Substitutions in a minibinder against a Chitinophaga DUF4265 domain-containing protein

An isoleucine on a β-strand, set among tyrosine, methionine and glutamine side chains, marked the site studied on the target, a DUF4265 domain-containing protein from Chitinophaga. The binder was a three-helix design of 69 residues. Every verdict on binding came from a prediction of the interface, and the structures too were computed rather than measured.

Target sequence: MLISAPEQFLRGVCIHDVEIFPIFRPAFINRPPMHEFVKILFRYHSSILEELTAESLWAIPIDKAKGHYEIDSIPLYAPIVTKGDIVFATYEVNEPTLVYQDTILPSGSSTIQVIMMSSSKDVEAIRQLFKLMGCSSAVVNNNYFVIHVPAALDYMPVKRRLEQLSKSGTLDYAEALLSENHQYV

Starting binder sequence: MSDKRLILFLVEVFIRNFTSKEKGLSEEEAKAARRRGIERALKYVRSQPSSEENRSVEEILEKMLEEVQ

The predicted pose of the binder on its target:
């Protein structure tokens, strides 16, 4: 026989949808809880450098007891994860930060690495172009930036634009991590 | 510092871009694609301000280009 337990206190009600003005007004401002951010170290092999190297990415804890975290940064260098991936990470002996161990759930998004080939003019205009198409980006310097392609976004128009800009000599690019959602024949 | 390492990383991106874009490449096509990637990377490095680091990367690329035939 199955018995259900009462659920009177577990309905997460978001009080942000109900505006109750406080009676007294100190200068204190209540802000909703923000994401707790952690850093995760990602080791990867660079064939040109002939060594293991590393990049730290910001992540949001999903389930700390299981060691599950959601990546919240666009990787600049490491090609093994992308923003939105749920990963398993743990502390290692003598390592003060979490270390990536495995990807639990791919986000379905992609990371594109972009190198400006002409003198770094118009980097911001090019980033804005891809922003208008639904992407986001992160800048390393005047010659290098990375693009995040959300899982639900059709990558083909983005790729066509990258190809046009590459053929014109404006930039070159690489598909550092191309999700199954974005792999076309 | 990290300038040489960054330049070498960008070289790796150039080579990966040319060698991983095509499916079903023949051995000759893959070799040609790698050569073009190295040549494009060399053009980029030569366009940068002169430095010991850039010359060192240039020498690595020149050797790689000789090896790809």
């Amino acid at each position: 026989m199955l018995i259900s337990a009462p659920e009177q206190f577990l309905r997460g009600v978001c009080i942000h949808d109900v505006e109750i003005f406080p009676i007294f007004r100190p200068a204190f401002i209540n802000r909703p809880p923000m994401h707790e951010f952690v850093k995760i170290l990602f080791r990867y092999h660079s064939s040109i450098l002939e060594e293991l190297t590393a990049e730290s990415l910001w992540a949001i804890p999903i389930d700390k007891a299981k060691g599950h975290y959601e990546i919240d940064s666009i990787p600049l260098y490491a090609p093994i994860v992308t923003k939105g991936d749920i990963v398993f990470a743990t502390y290692e002996v003598n390592e003060p930060t979490l270390v990536y161990q495995d990807t639990i759930l791919p986000s379905g998004s992609s990371t594109i690495q972009v190198i400006m080939m002409s003198s770094s003019k118009d980097v911001e205009a090019i980033r804005q172009l891809f922003k208008l198409m639904g992407c986001s980006s992160a800048v390393v310097n005047n010659n290098y930036f990375v693009i995040h392609v959300p899982a639900a976004l059709d990558y083909m128009p983005v790729k066509r634009r990258l190809e046009q800009l590459s053929k014109s000599g404006t930039l070159d690019y690489a598909e550092a991590l191309l999700s199954e959602n974005h792999q076309y024949v | 510092m990290s300038d040489k390492r960054l330049i070498l990383f960008l070289v790796e991106v150039f080579i990966r871009n040319f060698t991983s874009k095509e499916k079903g490449l023949s051995e000759e096509e893959a070799k040609a694609a790698r050569r073009r990637g190295i040549e494009r990377a060399l053009k980029y490095v030569r366009s940068q301000p002169s430095s010991e680091e850039n010359r060192s990367v240039e020498e690595i690329l020149e050797k790689m280009l000789e090896e790809v035939q």

In the starting model, helix 1 of the binder supplied most of the interface. Its Leu10, Val13 and Phe14 gathered around that isoleucine, target Ile115, joined by binder Tyr44 from helix 2. Binder Phe9 lay against target Tyr77 and Tyr144, while binder Leu8 and Glu12 met the target loop around Ile48. Salt bridges linked binder Arg5, Lys21 and Arg40 to target Glu51, Glu163 and Asp172, respectively. A script chose the substitutions, applying each round to the best design so far, termed the incumbent.

Round 1. Introduced together into the starting binder, phenylalanine 9 to lysine, glutamate 12 to threonine, lysine 21 to tryptophan and tyrosine 44 to threonine were a predicted setback for binding. The variant could not be placed reliably on the target, so only the old contacts were available for interpretation. The substitutions removed the ring lying against target Tyr77 and Tyr144, the carboxylate bonded to target Ser46 and Ser47, the charge paired with target Glu163, and the ring covering target Ile115 and Met117. Any of these losses could have contributed.

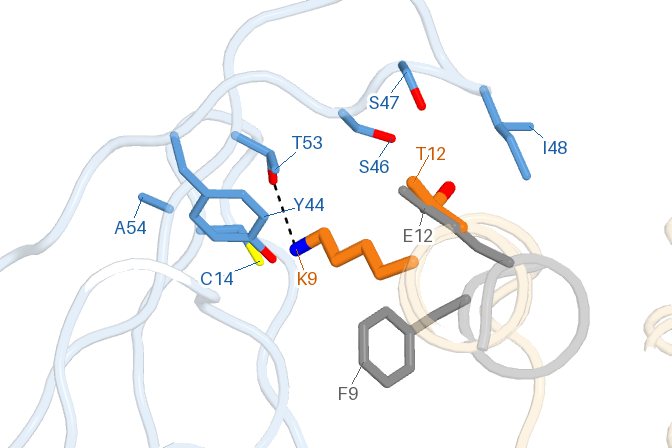
Binder phenylalanine 9 to lysine and glutamate 12 to threonine, with old side chains in gray, new ones in orange, and target residues, including Tyr44, Ser46, Ser47 and Ile48, in blue. These views use one predicted model apiece and draw its polar contacts as dashes; a bond that most other predictions lack is treated as absent in the text.

Round 2. The variant with phenylalanine 9 to tyrosine, leucine 10 to tryptophan, isoleucine 15 to leucine and glutamine 48 to histidine seemed, in the prediction, to bind less strongly than the incumbent. No dependable pose emerged. Binder Ile15 and Gln48 had only grazed the target, whereas Phe9 and Leu10 had both rested on target Tyr144. Enlarging that pair may have disturbed the fit, although neither change was tested alone.

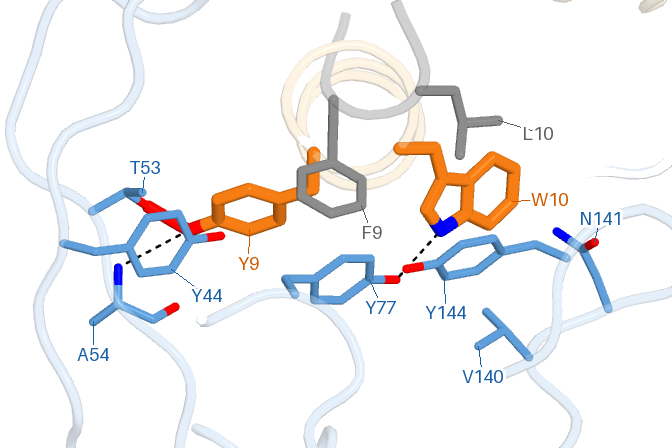
Binder phenylalanine 9 to tyrosine and leucine 10 to tryptophan, with target Tyr77, Val140, Asn141 and Tyr144.

Round 3. Per the model, binding after valine 13 to isoleucine moved neither up nor down relative to the incumbent. The isoleucine kept the valine's packing against target Gln113 and Ile115 and also reached target Tyr144. There was apparently room for a slightly larger branched side chain, but the added contact brought no evident benefit, and valine was retained.

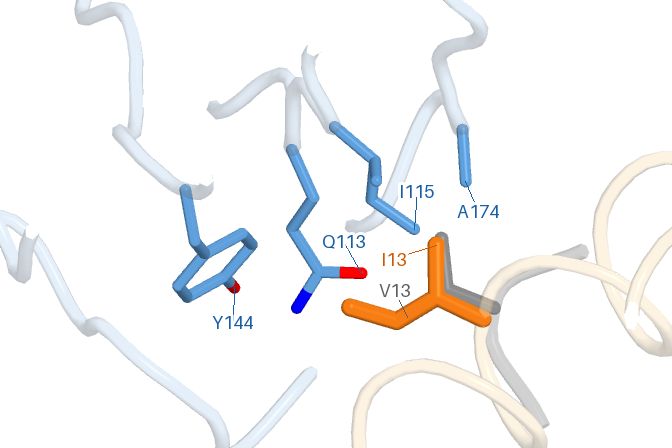
Binder valine 13 to isoleucine, with target Gln113, Ile115, Tyr144 and Ala174.

Round 4. Benchmarked against the incumbent, the variant with arginine 5 to glutamate, phenylalanine 9 to glutamate, glutamate 12 to alanine and lysine 21 to glycine ranked lower for predicted binding. Its position on the target was uncertain. The substitutions reversed the charge facing target Glu51, put an acid where a ring had met the target tyrosines, and removed the side chains that had engaged target Ser46, Ser47 and Glu163. Glycine may also have loosened helix 1.

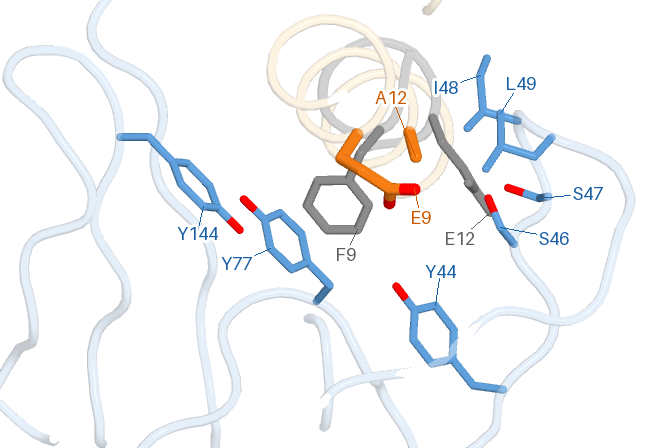
Binder phenylalanine 9 to glutamate and glutamate 12 to alanine, with target Ser46, Ser47, Tyr77 and Tyr144.

Round 5. Introduced alone, lysine 21 to isoleucine was a setback for computed binding, and left the binder without a trustworthy pose. The lysine had formed a salt bridge with Glu163 on a target helix, which a short, uncharged isoleucine could not reproduce. Because nothing else was changed, the result suggested that this charge pair helped to hold helix 1 in place.

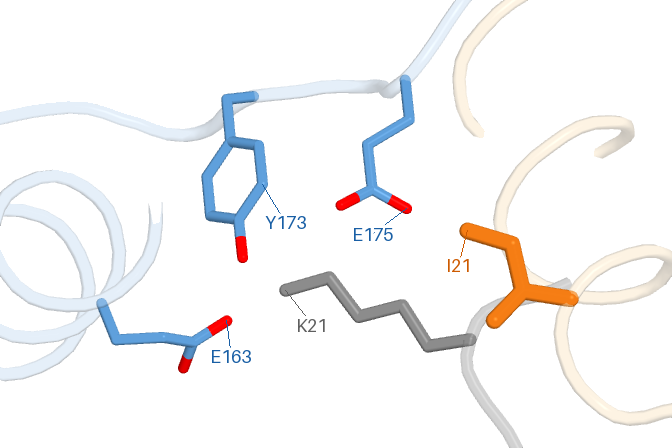
Binder lysine 21 to isoleucine, with target Glu163, Tyr173 and Glu175.

Round 6. With leucine 10 to isoleucine and glutamate 12 to tyrosine, the design appeared in the model to bind less strongly than the incumbent. The new contacts could not be established. Isoleucine branches closer to the backbone than leucine and may have fitted less well against target Ile115 and Tyr144. Alternatively, the bulky tyrosine may have been a poor replacement for a glutamate hydrogen-bonded to target Ser46 and Ser47.

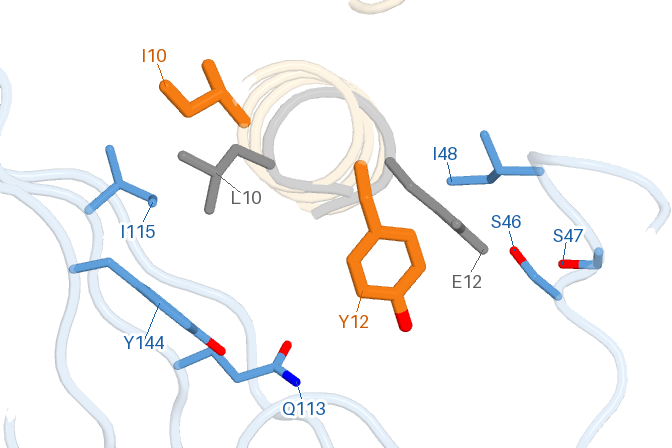
Binder glutamate 12 to tyrosine and leucine 10 to isoleucine, with target Ser46, Ser47, Ile115 and Tyr144.

Round 7. After glutamate 12 to tyrosine and lysine 21 to tryptophan, modelled binding moved downward relative to the incumbent. Again the complex was poorly defined. The variant lacked the charge that had paired with target Glu163, and replacing that lysine had been enough to lower the prediction in round 5. Whether a tyrosine beside the target serines added to the cost remained open.

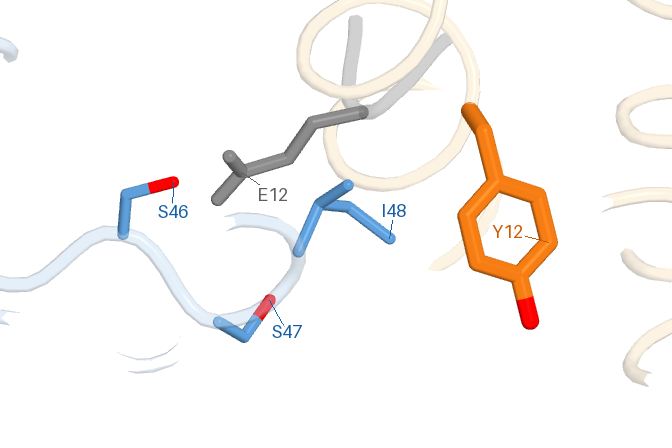
Binder glutamate 12 to tyrosine, laid onto the earlier design's pose, with target Ser46, Ser47 and Ile48.

Round 8. Set against the incumbent, the combination of leucine 6 to phenylalanine, leucine 8 to phenylalanine, phenylalanine 9 to tyrosine and glutamate 12 to lysine ranked lower for predicted binding. The prediction did not settle on a pose. Binder Leu8 had rested on target Ile48 and Leu49, and binder Leu6 had brushed target Tyr77, a partner of binder Phe9. Extra bulk along this stretch, or the charge reversal beside target Ser46, could have been responsible. The starting design remained the incumbent.

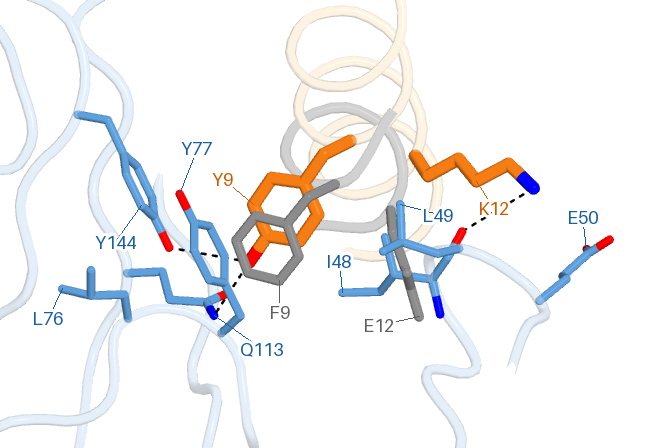
Binder phenylalanine 9 to tyrosine and glutamate 12 to lysine, with target Ile48, Leu49, Tyr77 and Tyr144.

Round 9. Placed in the binder together, leucine 10 to tryptophan and valine 13 to tyrosine were a predicted setback. No reliable arrangement of the complex was found. Both original side chains had packed against target Ile115, and a pair of large rings there plausibly kept the helix from seating on the strand.

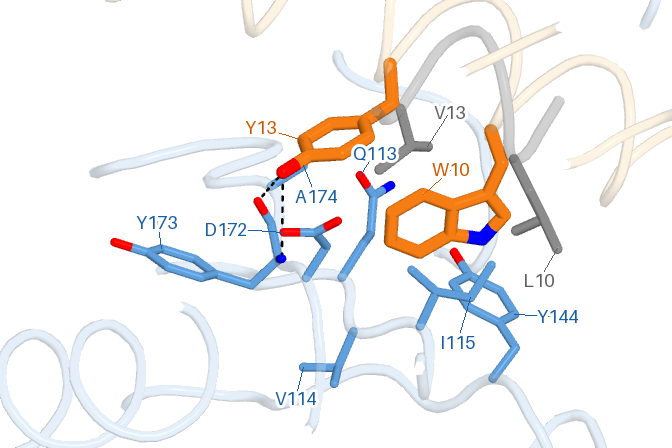
Binder leucine 10 to tryptophan and valine 13 to tyrosine, with target Gln113, Ile115, Tyr144 and Ala174.

Round 10. The variant with isoleucine 7 to leucine and tyrosine 44 to phenylalanine was predicted to bind far more strongly than the incumbent. Binder Phe44 kept the packing against target Ile115 and Met117 and added target Asn143, while binder Val11 came to rest on target Ile48. A ring without a hydroxyl may have suited this largely nonpolar patch, since burying an unpaired polar group is costly. Binder position 7 made no consistent target contact before or after, but an effect through the binder's own fold could not be excluded. Both substitutions were carried forward.

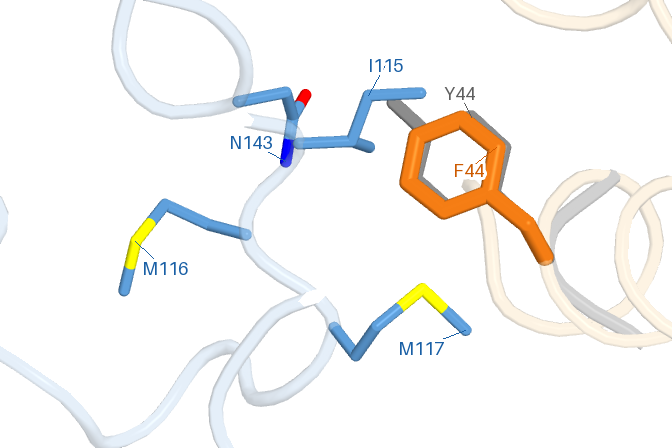
Binder tyrosine 44 to phenylalanine, with target Ile115, Met116, Met117 and Asn143.

Round 11. Per the model, binding after arginine 5 to glutamate, leucine 6 to glutamate, phenylalanine 9 to glutamine and lysine 31 to arginine moved sharply downward from the new incumbent. Binder position 5 lost its salt bridge to target Glu51 and its hydrogen bond to target Thr53. Binder Glu6 only skimmed target Tyr77 and Val140, where the incumbent's leucine had packed. Binder Gln9 stayed on target Tyr77 and hydrogen-bonded to the target's own Tyr44, but left target Tyr144, and binder position 31 remained outside the interface. The pose shifted, parting binder Met1 from target Tyr77 and ending the packing of binder Asn17 on target Tyr173. Charge repulsion and lost hydrophobic cover were both likely contributors.

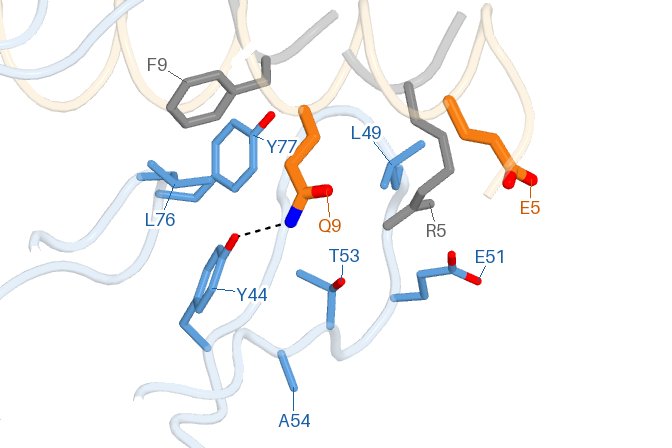
Binder phenylalanine 9 to glutamine and arginine 5 to glutamate, with target Tyr44, Leu49, Glu51 and Tyr77.

Round 12. Benchmarked against the incumbent, the asparagine 17 to alanine variant ranked far higher for predicted binding. The asparagine had hydrogen-bonded to the backbone of target Tyr173 and packed against Tyr173 and Ala174, whereas the alanine touched only Ala174. Elsewhere, binder Phe18 and Lys43 gained packing on target Asp172 and Met117, respectively, although binder Glu12 lost its bond to the target Ser47 backbone and binder Met64 left target Ile48. A small, helix-favoring residue may have let this end of the helix settle against the strand, outweighing the lost hydrogen bonds. The substitution was kept.

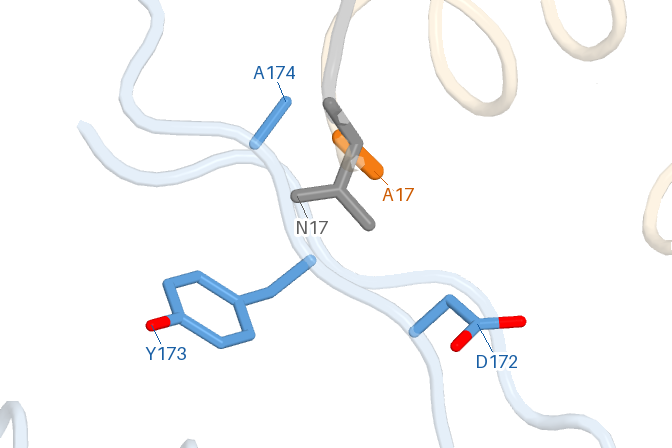
Binder asparagine 17 to alanine, with target Asp172, Tyr173 and Ala174.

Round 13. Introduced into this binder, arginine 5 to lysine, phenylalanine 18 to tyrosine, alanine 30 to leucine and glutamate 66 to arginine were an improvement for predicted binding. Binder Lys5 preserved the salt bridge to target Glu51 and packed against target Leu49, giving up the bond to target Thr53. Binder Tyr18 added a hydrogen bond to target Asp172 while still lying against it, and binder Glu12 gained packing on target Ser46. Binder positions 30 and 66 had no lasting contact with the target, so positions 5 and 18 were the likelier sources of the gain, though neither was isolated. All four substitutions passed into the incumbent.

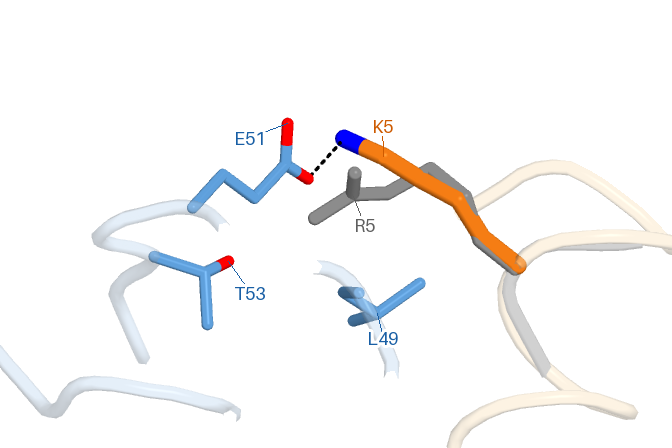
Binder arginine 5 to lysine, with target Leu49, Glu51 and Thr53.

Round 14. The variant with lysine 5 to threonine and tyrosine 18 to leucine seemed, by computation, to bind far less strongly than the incumbent. The threonine lost the salt bridge to target Glu51 and scarcely reached target Leu49, and the leucine no longer engaged target Asp172. Binder Lys21 switched from target Glu163 to Asp172, and binder Lys43 came off target Met117. Both ends of helix 1 had apparently lost support at once.

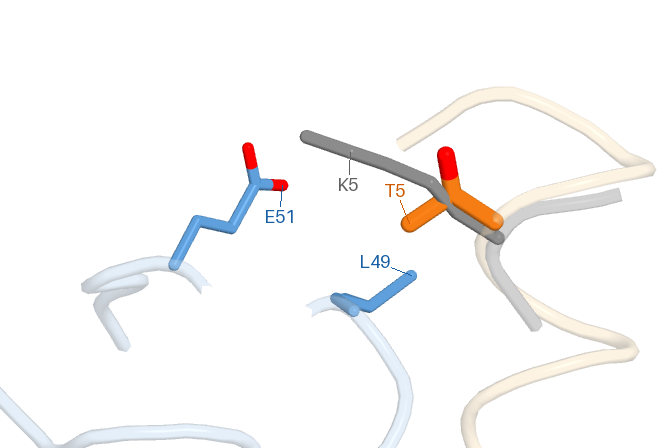
Binder lysine 5 to threonine, with target Leu49 and Glu51.

Round 15. After leucine 10 to tyrosine and glutamate 12 to threonine, modelled binding moved neither up nor down relative to the incumbent. The tyrosine maintained the packing on target Ile115 and Tyr144 and added a hydrogen bond to target Asn141. The threonine stayed against target Ile48 but lost contact with target Ser46. A gain may have offset a loss, or both changes may have been neutral. In either case, neither original residue was indispensable in this background. The incumbent was retained.

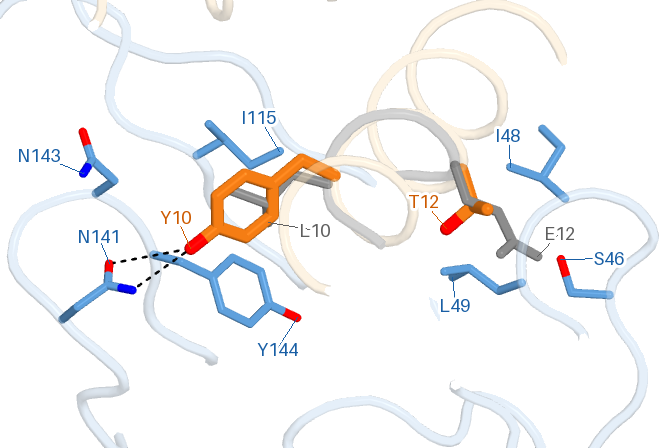
Binder leucine 10 to tyrosine and glutamate 12 to threonine, with target Ser46, Ile48, Ile115, Asn141 and Tyr144.

Round 16. Compared with the incumbent, the variant with lysine 5 to glutamine, glutamate 12 to aspartate, phenylalanine 14 to asparagine and isoleucine 15 to leucine ranked lower for predicted binding. Binder Gln5 offered target Glu51 a hydrogen bond in place of a salt bridge, and binder Asp12 no longer reached target Ser46. Binder Asn14 kept target Ile115 and hydrogen-bonded to Asp172 but lost Met117, while binder position 15 remained marginal. Binder Leu10 also left target Ile115, and binder Ala17 moved from target Ala174 to Asp172. Thinner hydrophobic packing may have contributed, despite a new contact between binder Arg40 and target Met117.

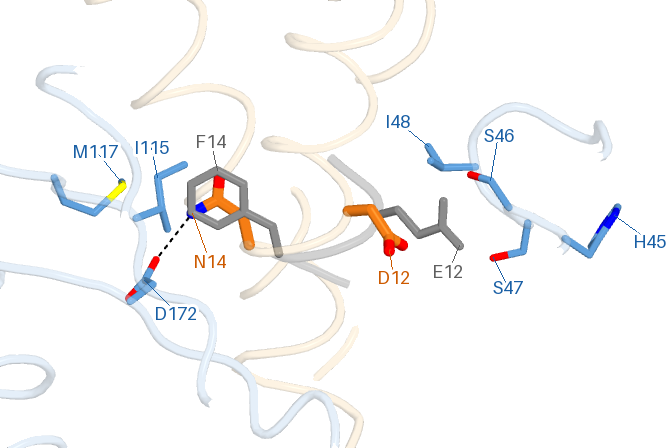
Binder phenylalanine 14 to asparagine and glutamate 12 to aspartate, with target Ser46, Ile48, Ile115, Met117 and Asp172.

The best design overall was that of round 13, which had a confidently modelled interface and ranked far above the start for predicted binding. It carried Leu7 and Phe44 from round 10, Ala17 from round 12, and Lys5, Tyr18, Leu30 and Arg66 from round 13.

Final binder sequence: MSDKKLLLFLVEVFIRAYTSKEKGLSEEELKAARRRGIERALKFVRSQPSSEENRSVEEILEKMLREVQ

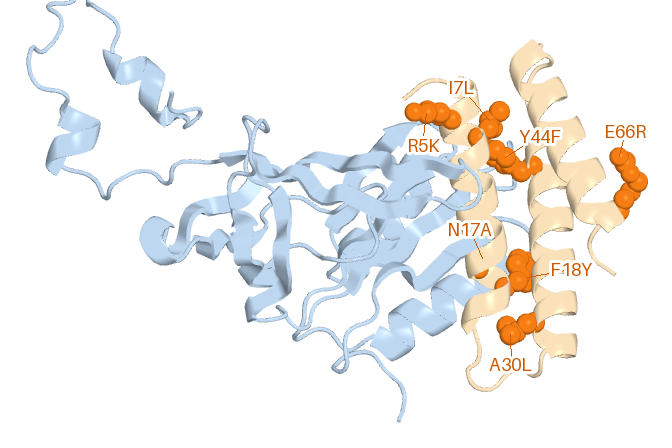
The whole final complex, with the target in pale blue, the binder in pale orange and side chains that differ from the start as orange spheres.

Taken together, the predictions favored a helix with a hydrophobic center and a positive charge toward each end. Binder Leu10, Val13, Phe14 and Phe44 covered target Ile115 and its neighbors, binder Phe9 met target Tyr77 and Tyr144, and binder Leu8 met target Ile48 and Leu49. Around this center, the preferred designs had lysine or arginine at position 5 for target Glu51 and lysine at 21 for target Glu163, with binder Arg16 bonded to target Gln113 and binder Tyr18 and Arg40 engaging target Asp172. The clearest single preference was for a small alanine at binder position 17, opposite target Ala174. Isoleucine at 13 was tolerated, as was tyrosine at 10 together with threonine at 12. The predictions disfavored replacing binder Lys21 and, on the evidence of combined substitutions only, removing the positive charge at 5, putting charged or small polar residues at 9 or 14, placing tryptophan at 10 or tyrosine at 12 or 13, and giving up the ring at 18.